Designing a minibinder against Peptidase inhibitor 16

An exposed strand edge poses a double problem: its backbone needs hydrogen-bond partners in precise register, while the greasy and charged side chains around it each need suitable company. Such was the site on Peptidase inhibitor 16 from Trichonephila inaurata madagascariensis, approached here with an 82-residue minibinder. All the structures and binding effects described were computed, and none was measured.

Target sequence: MESDYLIEKISKDEALHSKSDKRHINDYGFSEEYKKQMLDVHNLYRGNVTPPAANMAFVEWDDYLAYLAQLWADRCVMAHGTPPGTEYPGGYYGQNLYLGAEPTGFEAAYMWYEEFQHYNMKTFYCKPFEKCGHYVQLAWFSSNKLGCGIRKCDDVYLIVCHYFTG

Starting binder: MYLSKKFTPKQLETIRTLVAASFDELPEYADKKEEAKEIVEKLKKIEEENKPEREKNPKLVEESESNKEYVKLLKKLLNLYI

Structure prediction before any mutation:
């Protein structure tokens, strides 16, 4: 609710103040506020893994990973993939996807994190018939770069996050 | 792909439409197209069965057993990508 209001408010303000400069690749991209939310929640959860990890890297925002994430989100394709004809200079990157009813980045990270309940980090075992890949990516100790995009696809939202190393 | 815990029935139909279209855009999933078609037809059947009540009592449809089955099938459709 408040997240929908904030995103809509930010979009309207950008359209009013900088239409030509912000006719930009996407009208539904992450605002600076949501970029900060996504960073903060990732670093919060990465600092709160089970068992605790002394060597967990702090993730920082990478604009190129975010650009690639936004290109993928803009296609409204409900599957993993990479934007055709592109590459990340650092090489391979990981990808988490989320479909939401509301444009809230923290909900995406929360749902990815919640997979910890099915995963044993010491043995790398995922409970049968469960999914753990989103948590494994979110909590990957050497990932130190994050970039996300968001796209309104009709009345639902696709959130894409890229991680390096992935 | 992770799904939010709560979507309206209209939003679920949007997801079905976009997921079905995604198979056409991703040639690496072409071998799953027949399975996807079968699931899509089941989803459409539930949509038609729920249509009168959705117009009358949309909240009841959101909480119904048929909507729970719809979500289960939609997750199955999404899992064809993975």
């Amino acid at each position: 609710m408040e997240s929908d209001y904030l995103i809509e408010k930010i979009s309207k303000d950008e359209a009013l103040h900088s239409k030509s400069d912000k006719r930009h690749i996407n009208d539904y991209g992450f605002s600076e506020e949501y970029k900060k939310q996504m960073l903060d929640v990732h670093n919060l959860y990465r600092g709160n893994v089970t068992p605790p990890a002394a060597n967990m890297a702090f993730v920082e925002w990478d604009d190129y990973l975010a650009y690639l994430a936004q290109l993928w989100a803009d296609r409204c394709v409900m599957a993993h993939g990479t934007p055709p004809g592109t590459e990340y200079p650092g090489g391979y990157y990981g990808q988490n996807l989320y479909l939401g009813a509301e444009p809230t980045g923290f909900e995406a990270a929360y749902m990815w994190y919640e997979e910890f309940q099915h995963y044993n980090m010491k043995t790398f075992y995922c409970k049968p018939f469960e999914k753990c890949g989103h948590y494994v990516q979110l909590a990957w100790f050497s990932s130190n770069k994050l970039g996300c995009g968001i796209r309104k696809c009709d009345d639902v939202y696709l959130i894409v996050c890229h991680y390096f190393t992935g | 792909m992770y799904l939010s815990k709560k979507f309206t029935p209209k939003q679920l139909e949007t997801i079905r439409t976009l997921v079905a279209a995604s198979f056409d855009e991703l040639p690496e999933y072409a071998d799953k197209k027949e399975e996807a078609k079968e699931i899509v037809e089941k989803l459409k059947k539930i949509e038609e069965e729920n249509k009168p009540e959705r117009e009358k009592n949309p909240k009841l449809v959101e909480e119904s057993e048929s909507n729970k089955e719809y979500v289960k099938l939609l997750k199955k459709l999404l899992n064809l990508y993975i």

Initially, the binder's short first strand paired with target L97 and L99, and its first helix lay across target V77, M78 and C153 to V156. Each trial applied a few swaps to the current lead, at first the starting binder.

Trial 1 made the swaps S4->A/I15->L. Binder S4, just past the strand, shared a backbone hydrogen bond with target L99 and touched G100; I15, in the first helix, rested on target L99 and V156. Predicted affinity held level, and the lead stayed. Both replacements kept those contacts, and A4 also reached target Y98, suggesting that the serine hydroxyl mattered little.

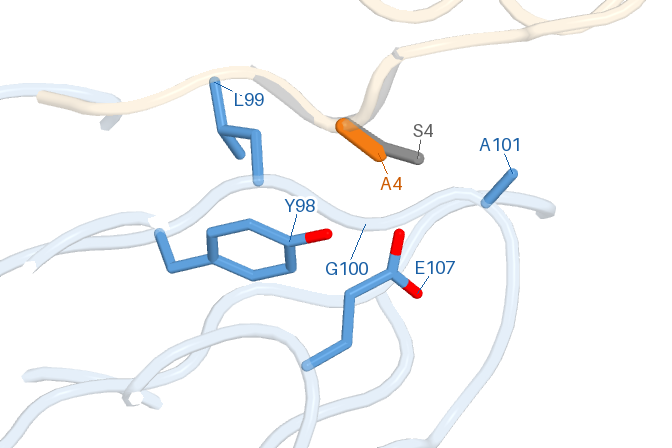
S4->A beside target Y98, L99 and G100, with the old side chain gray, the new one orange and target residues blue. These views use one predicted model apiece and draw its polar contacts as dashes; the text goes by what most predictions agree on, which may be fewer bonds.

Trial 2 tried Y2->H/I15->V. Binder Y2 paired its backbone with target L97 and L99 and set its ring against Y98, M111, E115 and H134; I15 lay on target L99 and V156. The result was a predicted gain, and this became the current lead. H2 kept the pairing, touched target W112, and hydrogen-bonded to E115 and the M111 backbone, while V15 retained only L99. A compact, polar ring plausibly suited this partly polar pocket, though the swaps were not tested separately.

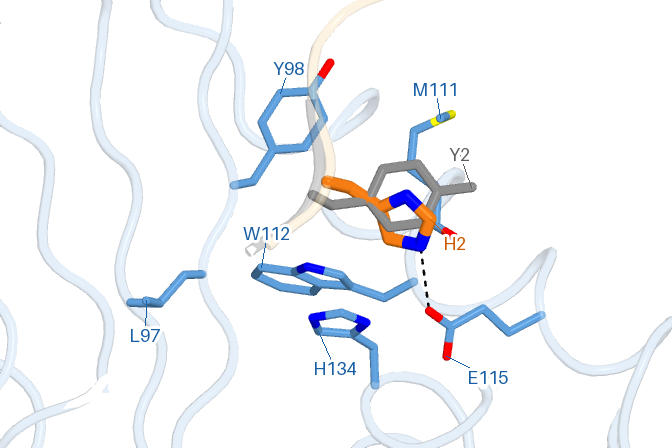
Y2->H among target Y98, M111, W112, E115 and H134.

Trial 3 introduced K5->P/I82->N, both in loops. Binder K5 leaned on target M111, and the terminal I82 grazed target K131. The pair was predicted to boost binding and was carried forward. P5 only brushed target Y98 and E107, and N82 skimmed H80 and K131, so contacts did not explain the gain. Proline may have stiffened the loop, or asparagine may have suited an exposed chain end.

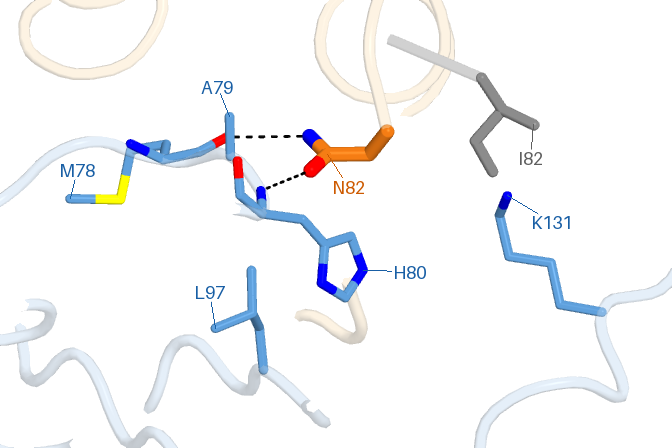
I82->N near target H80 and K131.

Trial 4 combined S4->G/K6->R/T17->K. Binder S4 bonded to the backbone of target L99 and touched G100 and A101, loop residue K6 hardly reached target A101, E102 and E107, and helical T17 had no stable partner. This variant came out ahead in the prediction and became the current lead. G4 kept the backbone bond, K17 stayed free of the target, and R6 formed salt bridges with target E102 and E107. Arginine's broad, charged tip could have helped by spanning the acids, perhaps aided by glycine's flexibility, but neither effect was isolated.

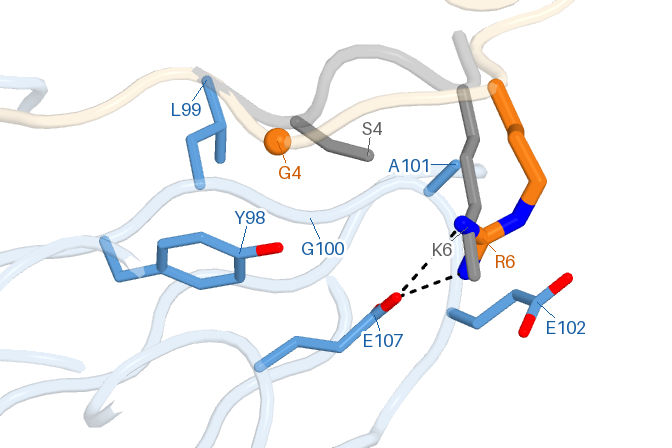
S4->G/K6->R beside target L99, G100, E102 and E107.

Trial 5 tested V19->A/Y81->N. Binder V19, in the first helix, sat against target M78, and Y81, in the last helix, against target A79. A large predicted loss followed, and the lead was retained. The complex could not be modelled reliably, leaving no new contacts to read. Trimming both side chains may have removed too much cover from this loop.

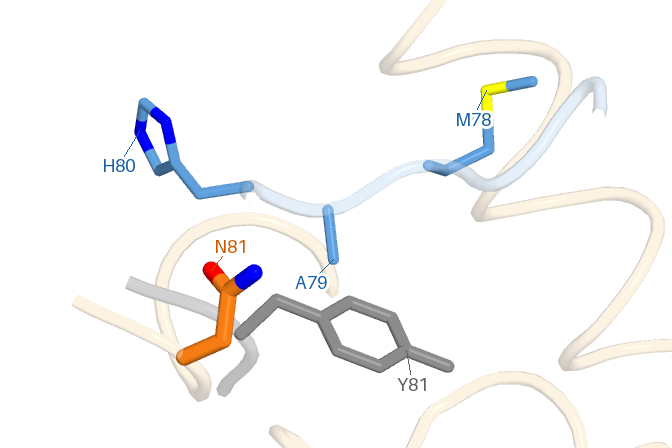
Y81->N near target M78, A79 and H80, with the variant overlaid on the earlier pose.

Trial 6 applied F7->P/V15->I/E25->K. Binder loop residue F7 covered target L99, G100, A101 and V156, and V15 touched L99. Helical E25 lay on target V77 and, in the current lead, formed a salt bridge with R75. Predicted affinity fell sharply, so the lead stood. Although I15 regained target V156, P7 merely grazed A101, K25 lost the bridge, and R6 let go of target E107. Uncovering a hydrophobic patch and placing lysine near arginine were both plausible costs.

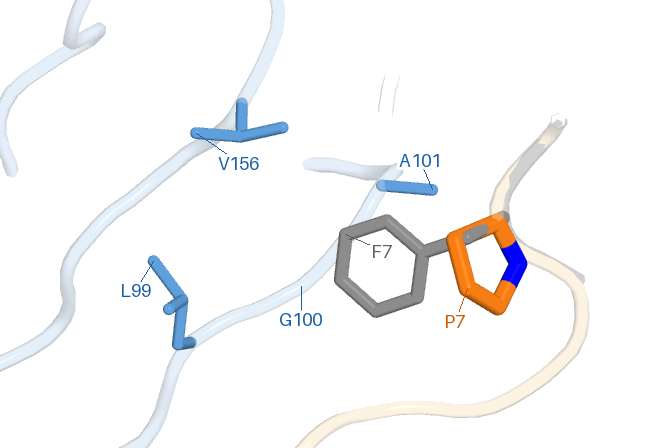
F7->P by target L99, G100, A101 and V156.

Trial 7 paired V19->A/N50->Q. Binder V19 contacted target M78, while N50, in the second helix, made no lasting contact. The prediction was essentially unchanged, as was the lead. A19 still reached target M78, and Q50 found no partner. Alanine at 19 therefore seemed insufficient by itself to explain trial 5.

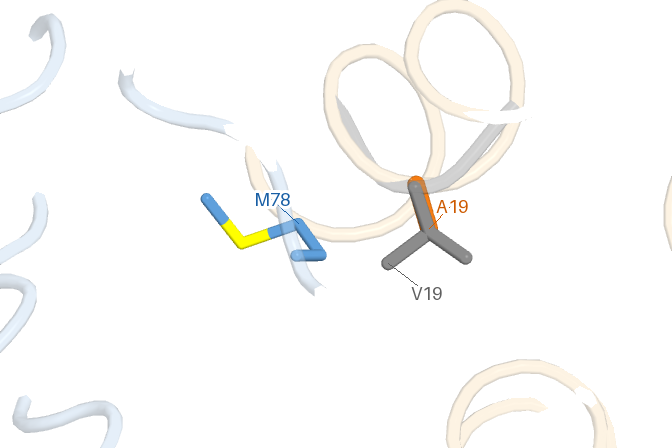
V19->A beside target M78, with the old binder overlaid on the new pose.

Trial 8 made the swaps L60->K/Y81->N. Binder L60, in the third helix, had no steady hold on the target, and Y81 rested on target A79. The variant came out even in the prediction and was not adopted. K60 remained free, while N81 kept target A79 and hydrogen-bonded to the M78 backbone. Binder M1 shifted from target Y98 and L99 toward A79 and H80. Each swap from trial 5 had now been tolerated in other company, suggesting that their combination caused that loss.

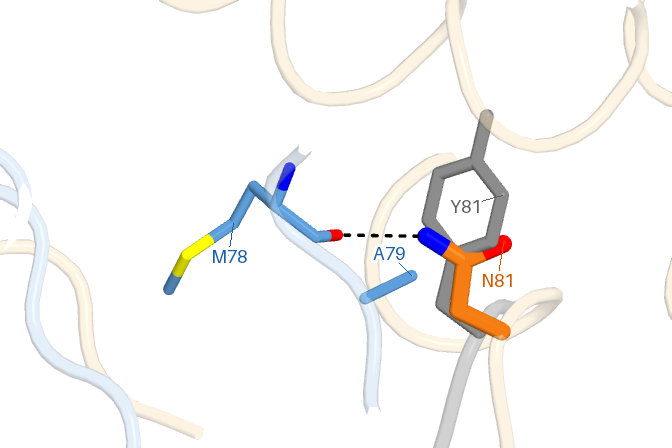
Y81->N beside target M78 and A79.

Trial 9 tried V19->Y/N79->Y. Binder V19 touched target M78, and binder N79, in the last helix, hydrogen-bonded to target K131. The swaps were predicted to diminish binding greatly and were dropped. No trustworthy arrangement of the complex emerged. Crowding at position 19, which had accepted small side chains, or loss of the asparagine's bond could have been responsible.

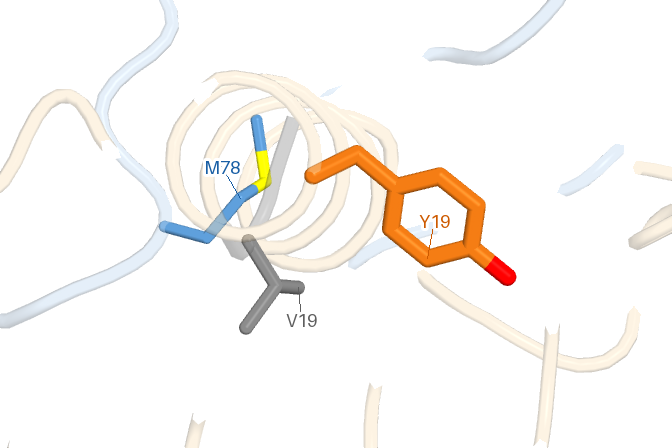
V19->Y near target M78, with the variant overlaid on the earlier pose.

Trial 10 introduced F7->W/Y29->K. Binder F7 lay over target L99, G100, A101 and V156, and loop residue Y29 skimmed target A79. This design came out behind in the prediction, leaving the lead in place. W7 touched the same residues, K29 had no regular partner, and binder H2 slipped off target Y98. The larger ring may have nudged the strand, though removing Y29 could also have mattered.

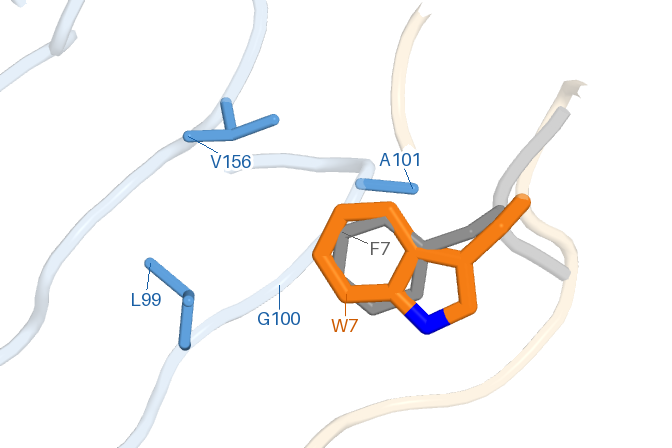
F7->W over target L99, G100, A101 and V156.

Trial 11 tested M1->W/Q11->K. Binder M1, opening the strand, nestled among target M78, L97, Y98 and L99, with a backbone hydrogen bond to H134. Helical Q11 bonded to the backbones of target A101 and D155 and touched V156. Predicted affinity fell, and the lead stayed. Yet K11 preserved those contacts, and W1 added target A79, L158 and bonds involving the M78 and K131 backbones. The contacts offered no explanation, a reminder that a longer set of neighbors need not mean a better fit.

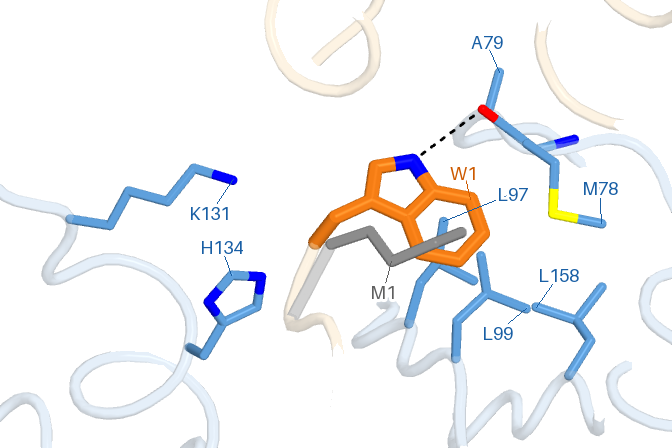
M1->W among target M78, A79, L97, L99, K131, H134 and L158.

Trial 12 combined H2->F/S22->V. Binder H2 filled its pocket and hydrogen-bonded to target E115 and the M111 backbone; helical S22 touched target V77 and bonded to the M78 backbone. There was no clear predicted change, so the lead was kept. F2 preserved strand pairing and most ring contacts, V22 settled on target M78 and A79, and both side chains gave up their hydrogen bonds. Hydrophobic packing may have compensated, so histidine's bonds did not appear indispensable.

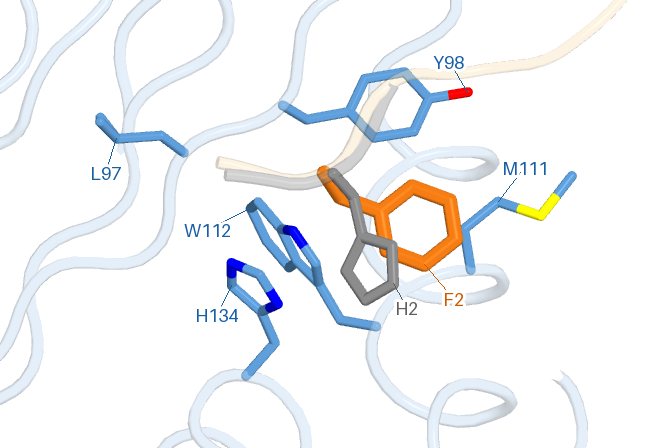
H2->F among target Y98, M111, W112 and H134, with the old binder overlaid on the new pose.

Trial 13 applied R6->F/F7->L/N82->R. Binder R6 bridged target E102 and E107, F7 covered the patch from L99 to A101 plus V156, and N82 lightly touched target H80 and K131. The outcome was a predicted loss, and the swaps were discarded. F6 lay against target E107 with no charge to offer, L7 no longer reached L99, and R82 just grazed H80. Lost charge pairing and poorer hydrophobic cover were both likely contributors.

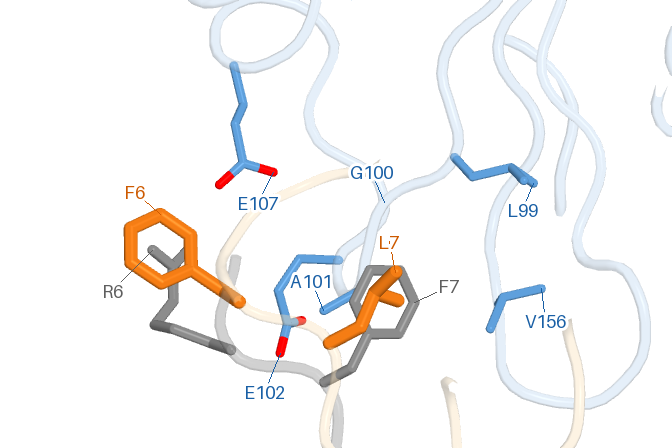
R6->F/F7->L near target L99, E102, E107 and V156.

Trial 14 paired M1->V/L18->I. Binder M1 sat among target M78 and L97 to L99, while L18, in the first helix, touched target M78 and C153. The pair was predicted to diminish binding, and the lead remained. V1 lost target Y98 and L99 but met H80; I18 traded C153 for V77 and L99. Binder H2 also lost target Y98 and its bond to M111. Branching close to the backbone may have fitted one or both positions poorly.

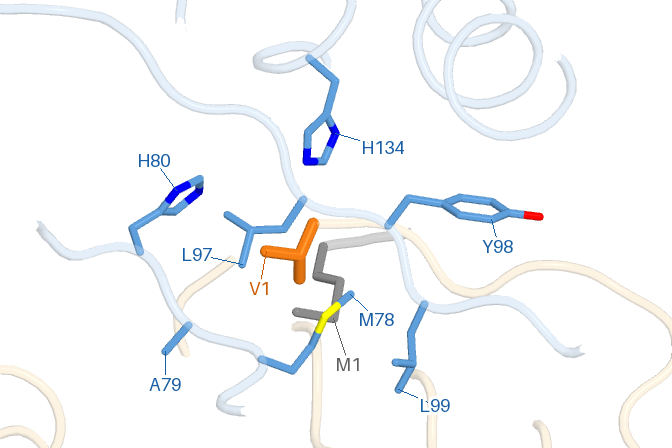
M1->V among target M78, H80, L97, Y98 and L99.

Trial 15 made the swaps M1->L/L3->A/N79->M. Binder M1 occupied its hydrophobic niche, strand residue L3 lay on target L99, and N79 bonded to target K131. The variant came out far behind in the prediction and was set aside. L1 kept methionine's contacts, but A3 scarcely reached target L99, M79 on the binder lost the K131 bond, and H2 lost target Y98, W112 and its bond to E115. A less firmly seated strand was one plausible cause.

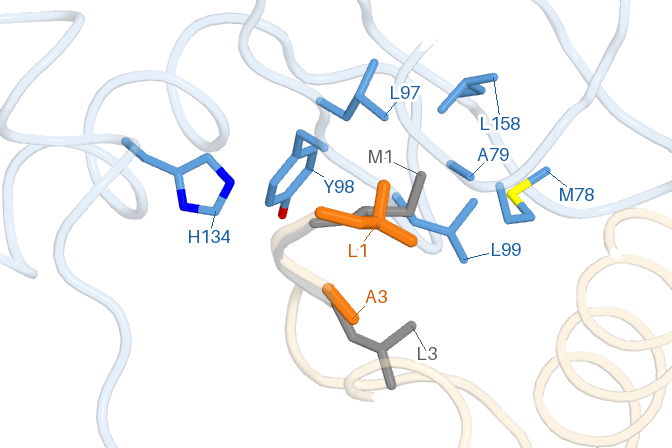
M1->L/L3->A beside target M78, L97, Y98 and L99.

Trial 16 tried L3->N/L18->P. Binder L3 rested on target L99, and L18 on target M78 and C153. Predicted affinity dropped steeply, and the lead held. The binder could not be placed with confidence. Asparagine is a poor partner for leucine, and proline tends to break helices, so either swap could have undermined the interface.

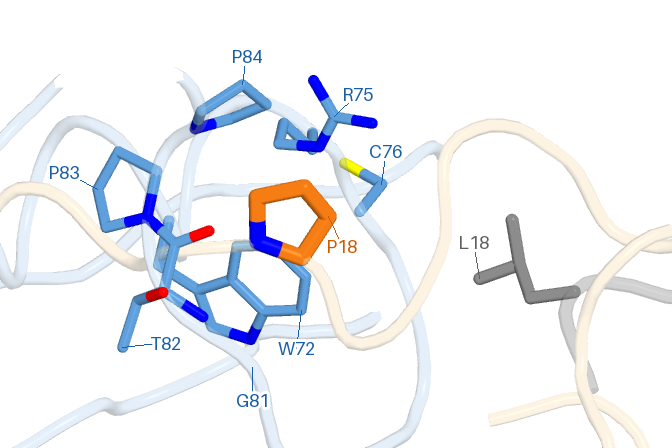
L18->P with target W72, R75, C76 and G81 to P84, the variant overlaid on the earlier pose.

Trial 17 tested G4->F/L78->I. Binder G4 made only its backbone bond to target L99, and binder L78, in the last helix, brushed target M78. This gave a large predicted loss and was not kept. I78 had no persistent contact. F4 kept the bond and spread over target Y98, G100, A101 and E107, while binder R6 lost its salt bridge to E107. The ring may have intruded where glycine, serine and alanine had all fitted.

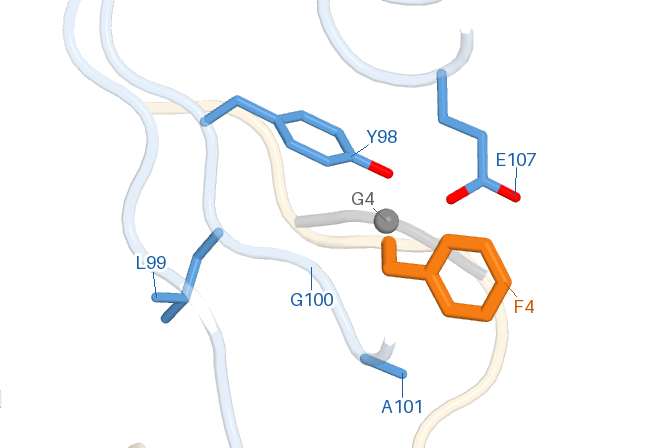
G4->F against target Y98, G100, A101 and E107.

The best design overall was the lead from trial 4, carrying Y2->H/S4->G/K5->P/K6->R/I15->V/T17->K/I82->N. Its predicted affinity stood far above the starting binder's, and its interface was modelled with confidence.

Final binder: MHLGPRFTPKQLETVRKLVAASFDELPEYADKKEEAKEIVEKLKKIEEENKPEREKNPKLVEESESNKEYVKLLKKLLNLYN

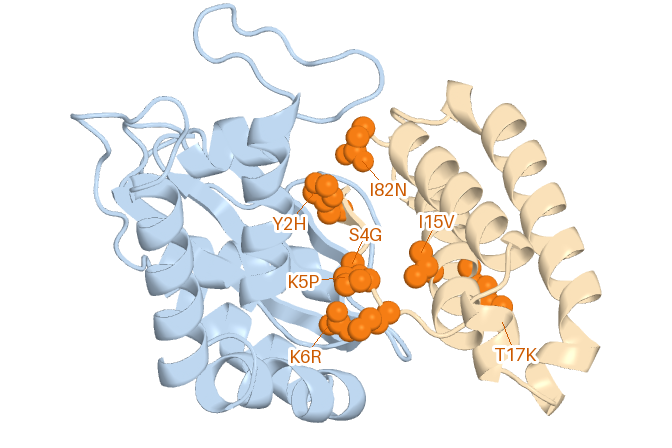
The final complex, with the target pale blue, the binder pale orange and side chains that differ from the start as orange spheres.

The predictions favored a binder strand paired with target L97 and L99, with methionine at binder position 1, a ring such as histidine or phenylalanine at 2, leucine at 3 and a small residue at 4. In the following loop they favored proline at 5, arginine at 6 facing target E102 and E107, and phenylalanine at 7 over target L99 and V156. Along the first helix, the best design offered K10, Q11 and T14 to target D155, aliphatic side chains at 15, 18 and 19 to target L99 and M78, and E25 to target R75, while binder N79 in the last helix bonded to target K131.

Because swaps came in groups, these preferences remained inferences. The predictions argued against bulk at binder positions 4 and 19, replacing M1, L3, F7, L18 or N79, proline within the first helix, removing the charge partners at 6 and 25, and shrinking 19 and 81 together.